The target is the putative mRNA interferase YoeB from Bacteroidota.

Target sequence: MSFGFTSQFKKDFKKLKSENSKLSSKVMELLFSIEDCLNRPLEGIGQPELLKGNLARCYSRRINQKHRLIYTYSSKDKIELISCYGHYSDK

Starting binder: DEYYFDESDYEFLEFVDHYIDKLVRELKSGDLDGDDRARIRRRIAVLEPMRRSLLEEIEEEEEEEEN

Structure prediction before any mutation:
Amino acid sequence: MSFGFTSQFKKDFKKLKSENSKLSSKVMELLFSIEDCLNRPLEGIGQPELLKGNLARCYSRRINQKHRLIYTYSSKDKIELISCYGHYSDK
Amino acid sequence: DEYYFDESDYEFLEFVDHYIDKLVRELKSGDLDGDDRARIRRRIAVLEPMRRSLLEEIEEEEEEEEN
Repeated sequence: MSFGFTSQFKKDFKKLKSENSKLSSKVMELLFSIEDCLNRPLEGIGQPELLKGNLARCYSRRINQKHRLIYTYSSKDKIELISCYGHYSDK
Repeated sequence: DEYYFDESDYEFLEFVDHYIDKLVRELKSGDLDGDDRARIRRRIAVLEPMRRSLLEEIEEEEEEEEN
């Protein structure tokens, strides 16, 4: 199993780390939970949920009140990390 | 004469590399049971391919060919 990264995710990660280094550590714990729960995508930490609408087929896990990790499964053993700064529906 | 770096690639690589070092030190110095050791080794195994992929991306960017 492997993780891929978008440019948006890497830019977001830099912003999280600048804001509070504990947030970047939280992202890592979410990634480990995703790996541990590979066959159970709605289980694990961060209140995972499957998104609807514009982000259909994407999953979300909570980093904190303001920020979410957004990702999708590009194959059964590969996950694409899309973004991790801000909340997609809180506009 | 412009030199373009993607700072986010380097920053993420450095973080991943540091996190792997932290986990390796925990394996060596902690009084851990076998389940905890296996968990830490699995976490390292998740991070090593990420580190390699980031390095390959950075090397490709730095080795742009003038062919």

All structures and binding effects described here are computed predictions, not measurements.

What is the expected binding outcome of L47T and L54E, when binder Leu47 rests on target Phe32 and Leu54 only grazes target Lys10? Probably greatly diminished binding, so the start remains the running best. The variant cannot be placed reliably on the target. Two polar replacements may weaken the second helix's hydrophobic face, though their effects cannot be separated.

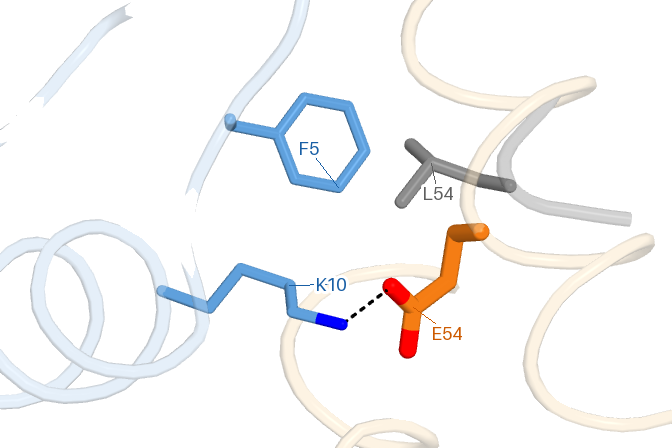
L54E near target Phe5 and Lys10, with the old side chain gray, the new one orange and target residues blue. The close-ups each come from a single predicted structure, whose polar contacts are dashed; the discussion ignores those that don't recur across predictions.

Binder Leu13 has no steady partner, Arg43 meets target Glu29 and Phe32, and Glu57 pairs with target Lys10. Can L13I, R43Q and E57Q be regarded as beneficial? No, they are predicted to be inconsequential and are dropped. Ile13 and Gln57 reach target Phe5, Gln57 hydrogen-bonding to its backbone, while Gln43 keeps Phe32 and binder Glu61 takes over Lys10. The gains may simply offset the lost salt bridges.

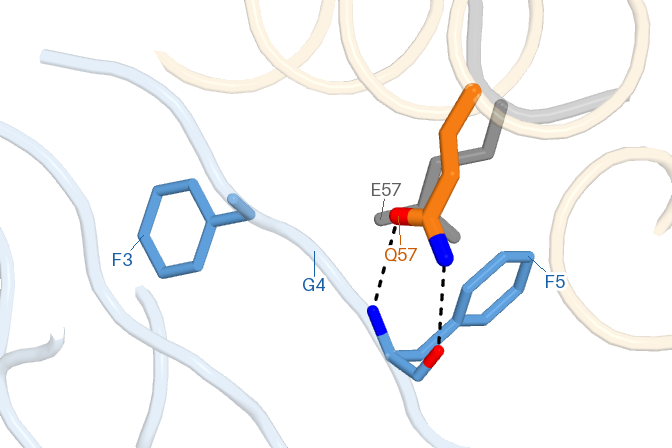
E57Q beside target Phe3, Gly4 and Phe5, with the old binder laid onto the new pose.

Binder Glu11 touches target Lys14 and pairs with Lys17, Arg43 still pairs with target Glu29, and Met50 covers target Phe3 and Phe5. Do E11D, R43Q and M50A improve predicted binding? Yes, and this variant becomes the running best. Asp11 shifts its salt bridge to Lys14, Gln43 keeps only target Phe32, and Ala50 only Phe5. These sparser contacts do not explain the gain.

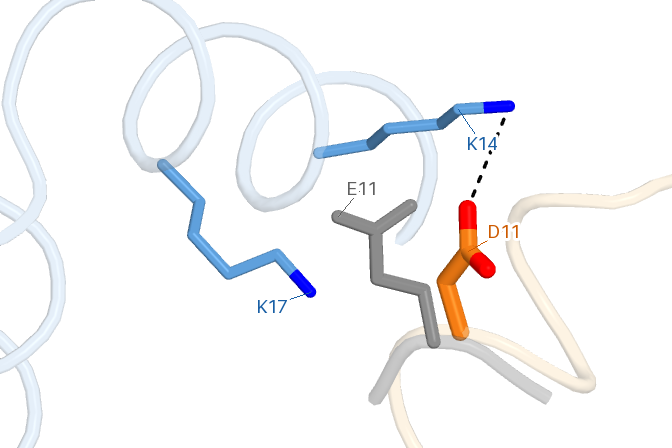
E11D beside target Lys14 and Lys17.

Binder Asp11 and Glu57 pair with target Lys14 and Lys10 respectively, while Val24 has no steady contact. With D11I, V24E and E57Q, is modelled binding tightened or loosened? Seemingly neither, so the running best stands. Ile11 lies against Lys14, Gln57 hydrogen-bonds to Lys10, and Glu24 stays unengaged. Neutral partners may serve these lysines about as well as acidic ones.

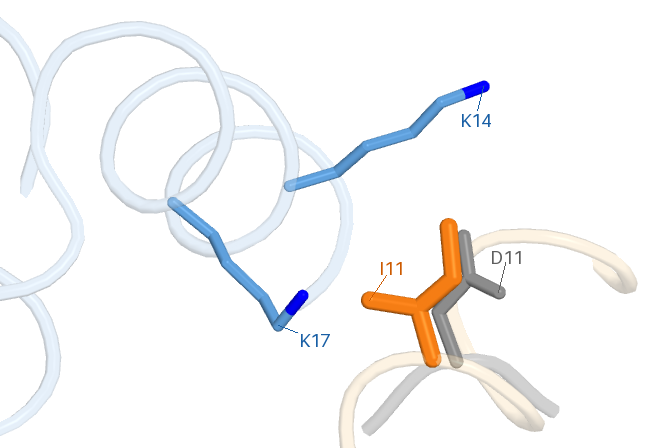
D11I beside target Lys14 and Lys17.

Binder Asp6 brushes target Lys11, Arg42 pairs with target Asp36, and Gln43 leans on target Phe32. What is the expected outcome of D6E, R42K and Q43M? Probably diminished binding, and none is kept. Glu6 has no steady partner, Lys42 forms salt bridges with target Glu35 and Asp36, and Met43 retains Phe32. The contacts offer no clear cause.

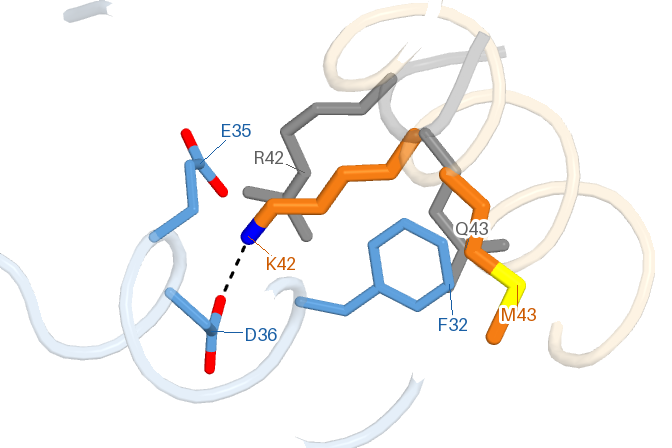
R42K and Q43M with target Phe32, Glu35 and Asp36.

Binder Asp9 pairs with target Lys10, Phe15 sits among target Phe13, Lys17, Ser24 and Met28, and Leu47 meets target Met28 and Phe32. Can D9N, F15Y and L47F be considered beneficial? No, they are predicted to be detrimental and are discarded. Asn9 hydrogen-bonds to Lys10, Tyr15 leaves Lys17 and hydrogen-bonds to target Ser25, and Phe47 adds target Leu31. However, binder Phe12 loses Lys10 and binder Tyr19 loses Phe32, suggesting that the added bulk disturbs neighbouring packing.

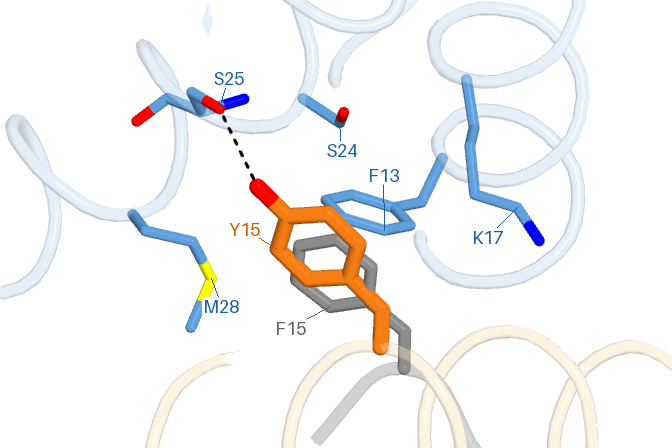
F15Y among target Phe13, Lys17, Ser24, Ser25 and Met28.

Binder Phe12 nestles among target Phe5, Phe9, Lys10 and Phe13, Tyr19 covers target Met28 and Phe32, and Glu57 pairs with Lys10. Do F12R, Y19H and E57D improve binding? No, they make predicted binding far worse and are rejected. No dependable bound arrangement emerges. Burying arginine's charge among aromatic rings is a plausible cause, although the other mutations may contribute.

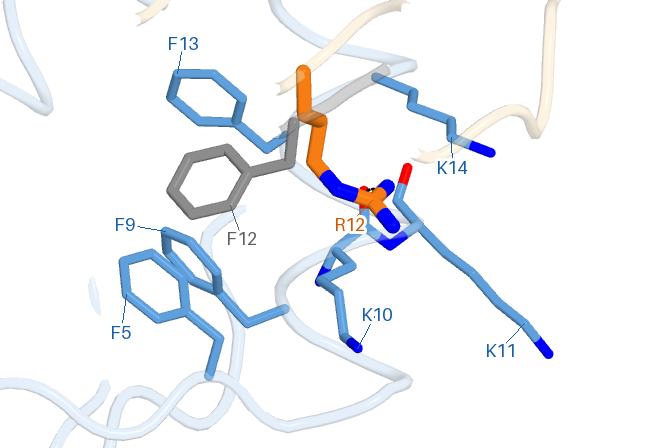
F12R with nearby target residues, including Phe5, Phe9 and Phe13.

Binder Asp11 pairs with target Lys14, and Ala50 touches target Phe5. With D11V and A50V, is binding tightened or loosened? Tightened, by the look of the prediction, and both join the running best. Val11 rests against Lys14, Val50 spans target Phe3 and Phe5, and binder Phe15 and Tyr19 gain target Ser25. Valine plausibly suits both the lysine's hydrocarbon stem and the aromatic patch.

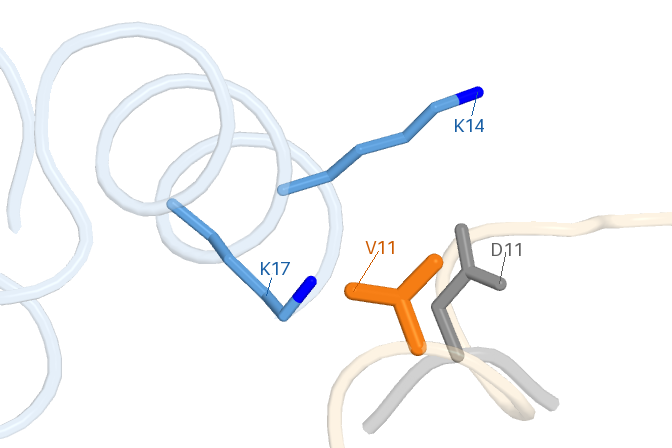
D11V beside target Lys14 and Lys17.

Binder Phe12 contacts target Phe5, Phe9 and Phe13, Tyr19 spans target Ser25, Met28 and Phe32, and Leu47 shares Phe32. What is the expected outcome of F12Y, Y19V and L47I? Probably much diminished binding, leaving the running best unchanged. No trustworthy complex is obtained. A buried hydroxyl at position 12 and the missing ring at 19 could each be costly.

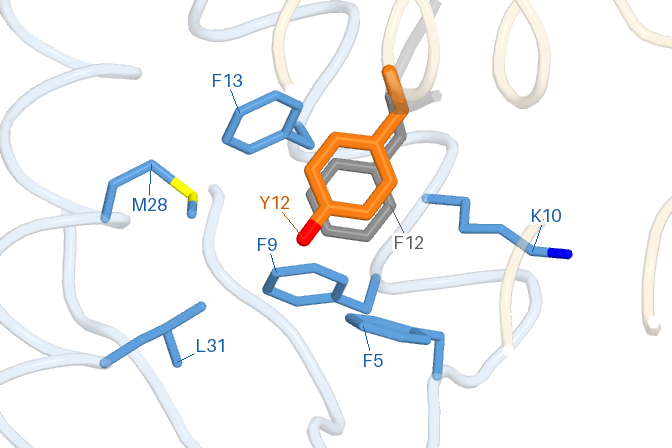
F12Y with nearby target residues, including Phe5, Phe9, Phe13 and Leu31.

Can D9N and Y19S be regarded as beneficial, given that binder Asp9 pairs with target Lys10 and Tyr19 covers target Ser25, Met28 and Phe32? No, the computed effect is detrimental, and neither is kept. Asn9 trades the salt bridge for a hydrogen bond, and Ser19 scarcely reaches Met28. Serine is probably too small to cover this largely hydrophobic surface, though the lost charge may also matter.

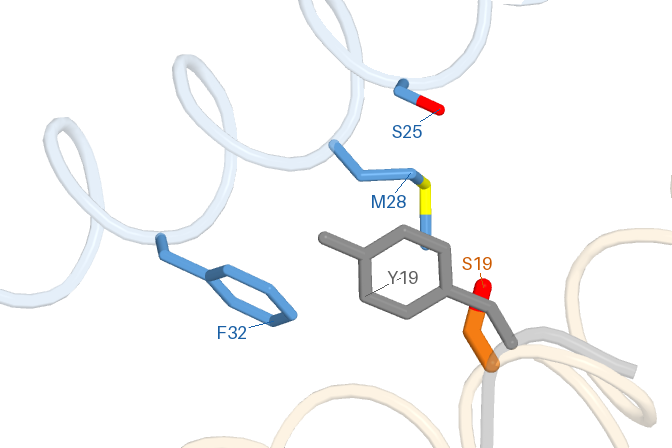
Y19S beside target Ser25, Met28 and Phe32.

Binder Ser8 lies against target Lys10, Lys11 and Lys14, Asp9 pairs with Lys10, and Leu54 touches target Phe5. Do S8H, D9L and L54W improve binding? No, predicted binding is far worse, and the variant is dropped. Trp54 reaches Phe5 and Lys10, but His8 only skims Lys14, Leu9 disengages, and binder Glu7 loses its packing against Lys14. Bulkier residues may hold this end of the helix away from the lysines.

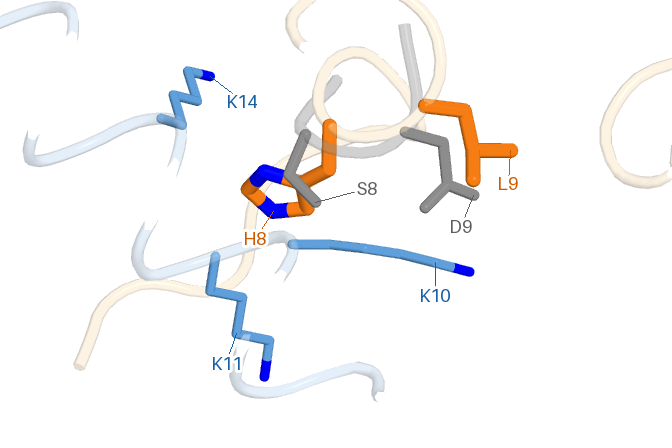
S8H and D9L with target Lys10, Lys11 and Lys14.

Binder Val46 touches target Phe3, Phe32 and Glu35, and Val50 spans target Phe3 and Phe5. With V46F and V50A, is modelled binding tightened or loosened? Loosened, it appears, so both valines stay. Phe46 adds target Met1, Ser2 and Leu31, but Ala50 loses Phe5, and binder Phe15 and Tyr19 leave target Ser25. The larger ring may tilt the binder while alanine leaves a gap.

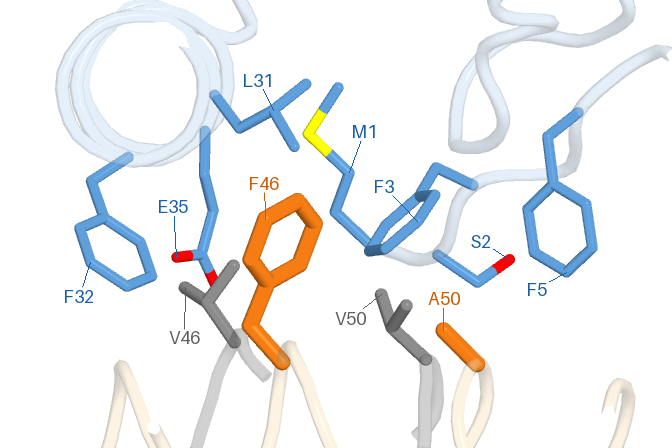
V46F and V50A with target residues including Phe3, Phe5, Leu31 and Phe32.

Binder Glu2 has no steady partner, Glu7 pairs with target Lys14, and Phe15 contacts target Phe13, Lys17, Ser24, Ser25 and Met28. What outcome is expected from E2D, E7Q and F15Q? Probably diminished binding, so the running best stands. Asp2 and Gln7 are unengaged, Gln15 retains only Phe13 and Met28, and binder Val46 loses target Phe32. Removing both an aromatic ring and a salt bridge likely accounts for the decline.

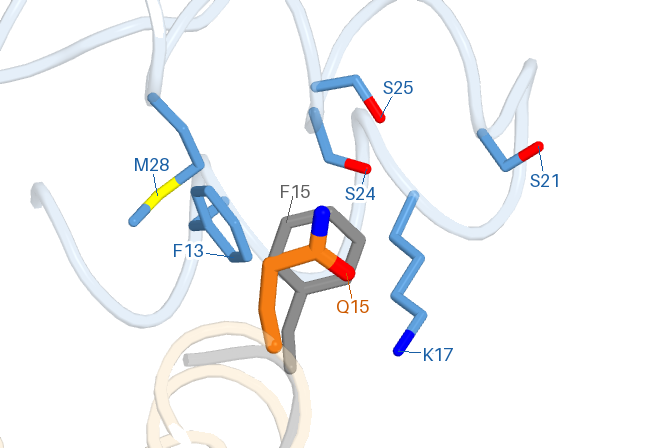
F15Q with target residues including Phe13, Lys17 and Met28.

Binder Asp9 pairs with target Lys10, Leu54 rests on target Phe5, and Glu66 makes no steady contact. Can D9S, L54V and E66L be regarded as beneficial? Yes, they are predicted to be, and all enter the running best. Ser9 hydrogen-bonds to Lys10, Val54 keeps Phe5, and Leu66 remains unengaged. The contacts leave this gain unexplained.

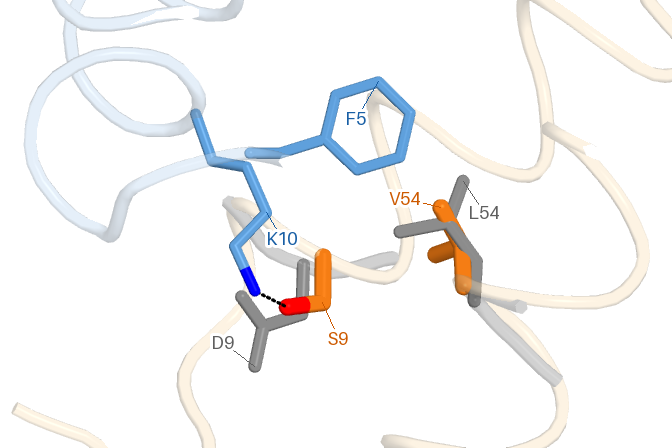
D9S and L54V beside target Phe5 and Lys10.

Binder Ser9 and Glu57 make polar contacts with target Lys10, and Phe12 sits among target Phe5, Phe9, Lys10 and Phe13. Do S9Q, F12L and E57K improve binding? No, they worsen predicted binding and are set aside. Gln9 still hydrogen-bonds to Lys10 and Leu12 keeps the same neighbours, but Lys57 hardly meets Lys10. Like charges probably repel, and leucine may fill the aromatic pocket less well.

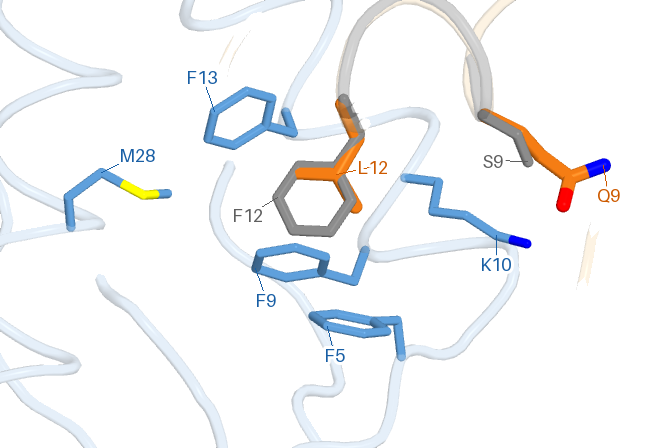
F12L and S9Q with target Phe5, Phe9, Lys10, Phe13 and Met28.

Binder Pro49 has no steady partner, and Val54 touches target Phe5. With P49A and V54F, is binding tightened or loosened? Tightened, going by the prediction, and both are carried forward. Phe54 covers target Phe5 and Lys10, and Ala49 brushes target Met1 and Phe3. Binder Ser53 now hydrogen-bonds to the Phe3 backbone and Val16 reaches target Met28, although binder Ser9 and Phe12 lose Lys10. Removing proline may regularize the helix while the new ring extends its packing.

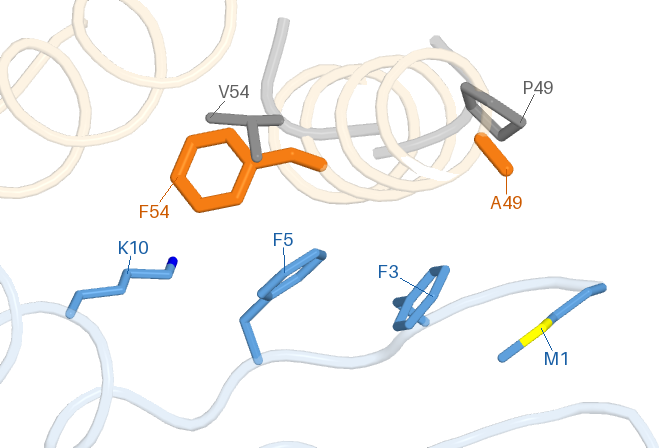
V54F and P49A with target Met1, Phe3, Phe5 and Lys10.

This variant is the overall best, with far better predicted binding than the start. It carries D9S, E11V, R43Q, P49A, M50V, L54F and E66L.

Final binder: DEYYFDESSYVFLEFVDHYIDKLVRELKSGDLDGDDRARIRRQIAVLEAVRRSFLEEIEEEEEEELN

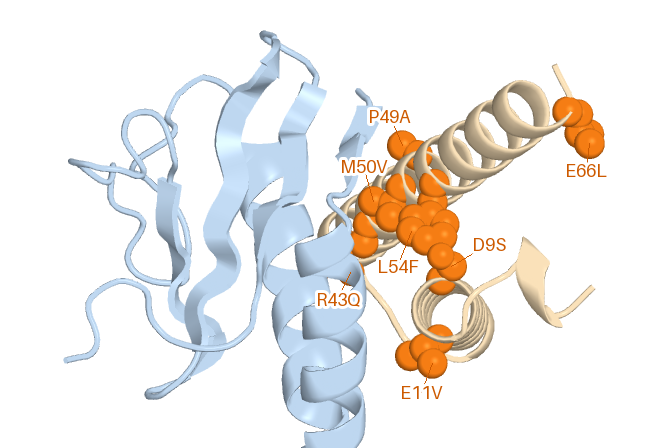
The final complex, with the target pale blue, the binder pale orange and side chains that differ from the start as orange spheres.

The predictions favor a hydrophobic face built from two binder helices. On the first, they favor Phe12 against target Phe5, Phe9 and Phe13, Phe15 between target Phe13 and Met28, and Tyr19 over target Met28 and Phe32. Beside the target's lysines, they favor acidic Glu7, small serines at 8 and 9, and valine at 11.

On the second helix, they favor Gln43, Val46 and Leu47 around target Phe32, with Val50, Ser53 and Phe54 along the target strand bearing Phe3 and Phe5. Binder Ser53 and Glu57 hydrogen-bond to that strand's backbone, and helix-friendly alanine appears to suit position 49.

Because mutations come in groups, individual preferences remain inferences. With that caution, the predictions favor avoiding replacement of the rings at 12, 15 and 19, bulk at 8, 9 and 46, polar residues at 47 and 54, and positive charge at 57.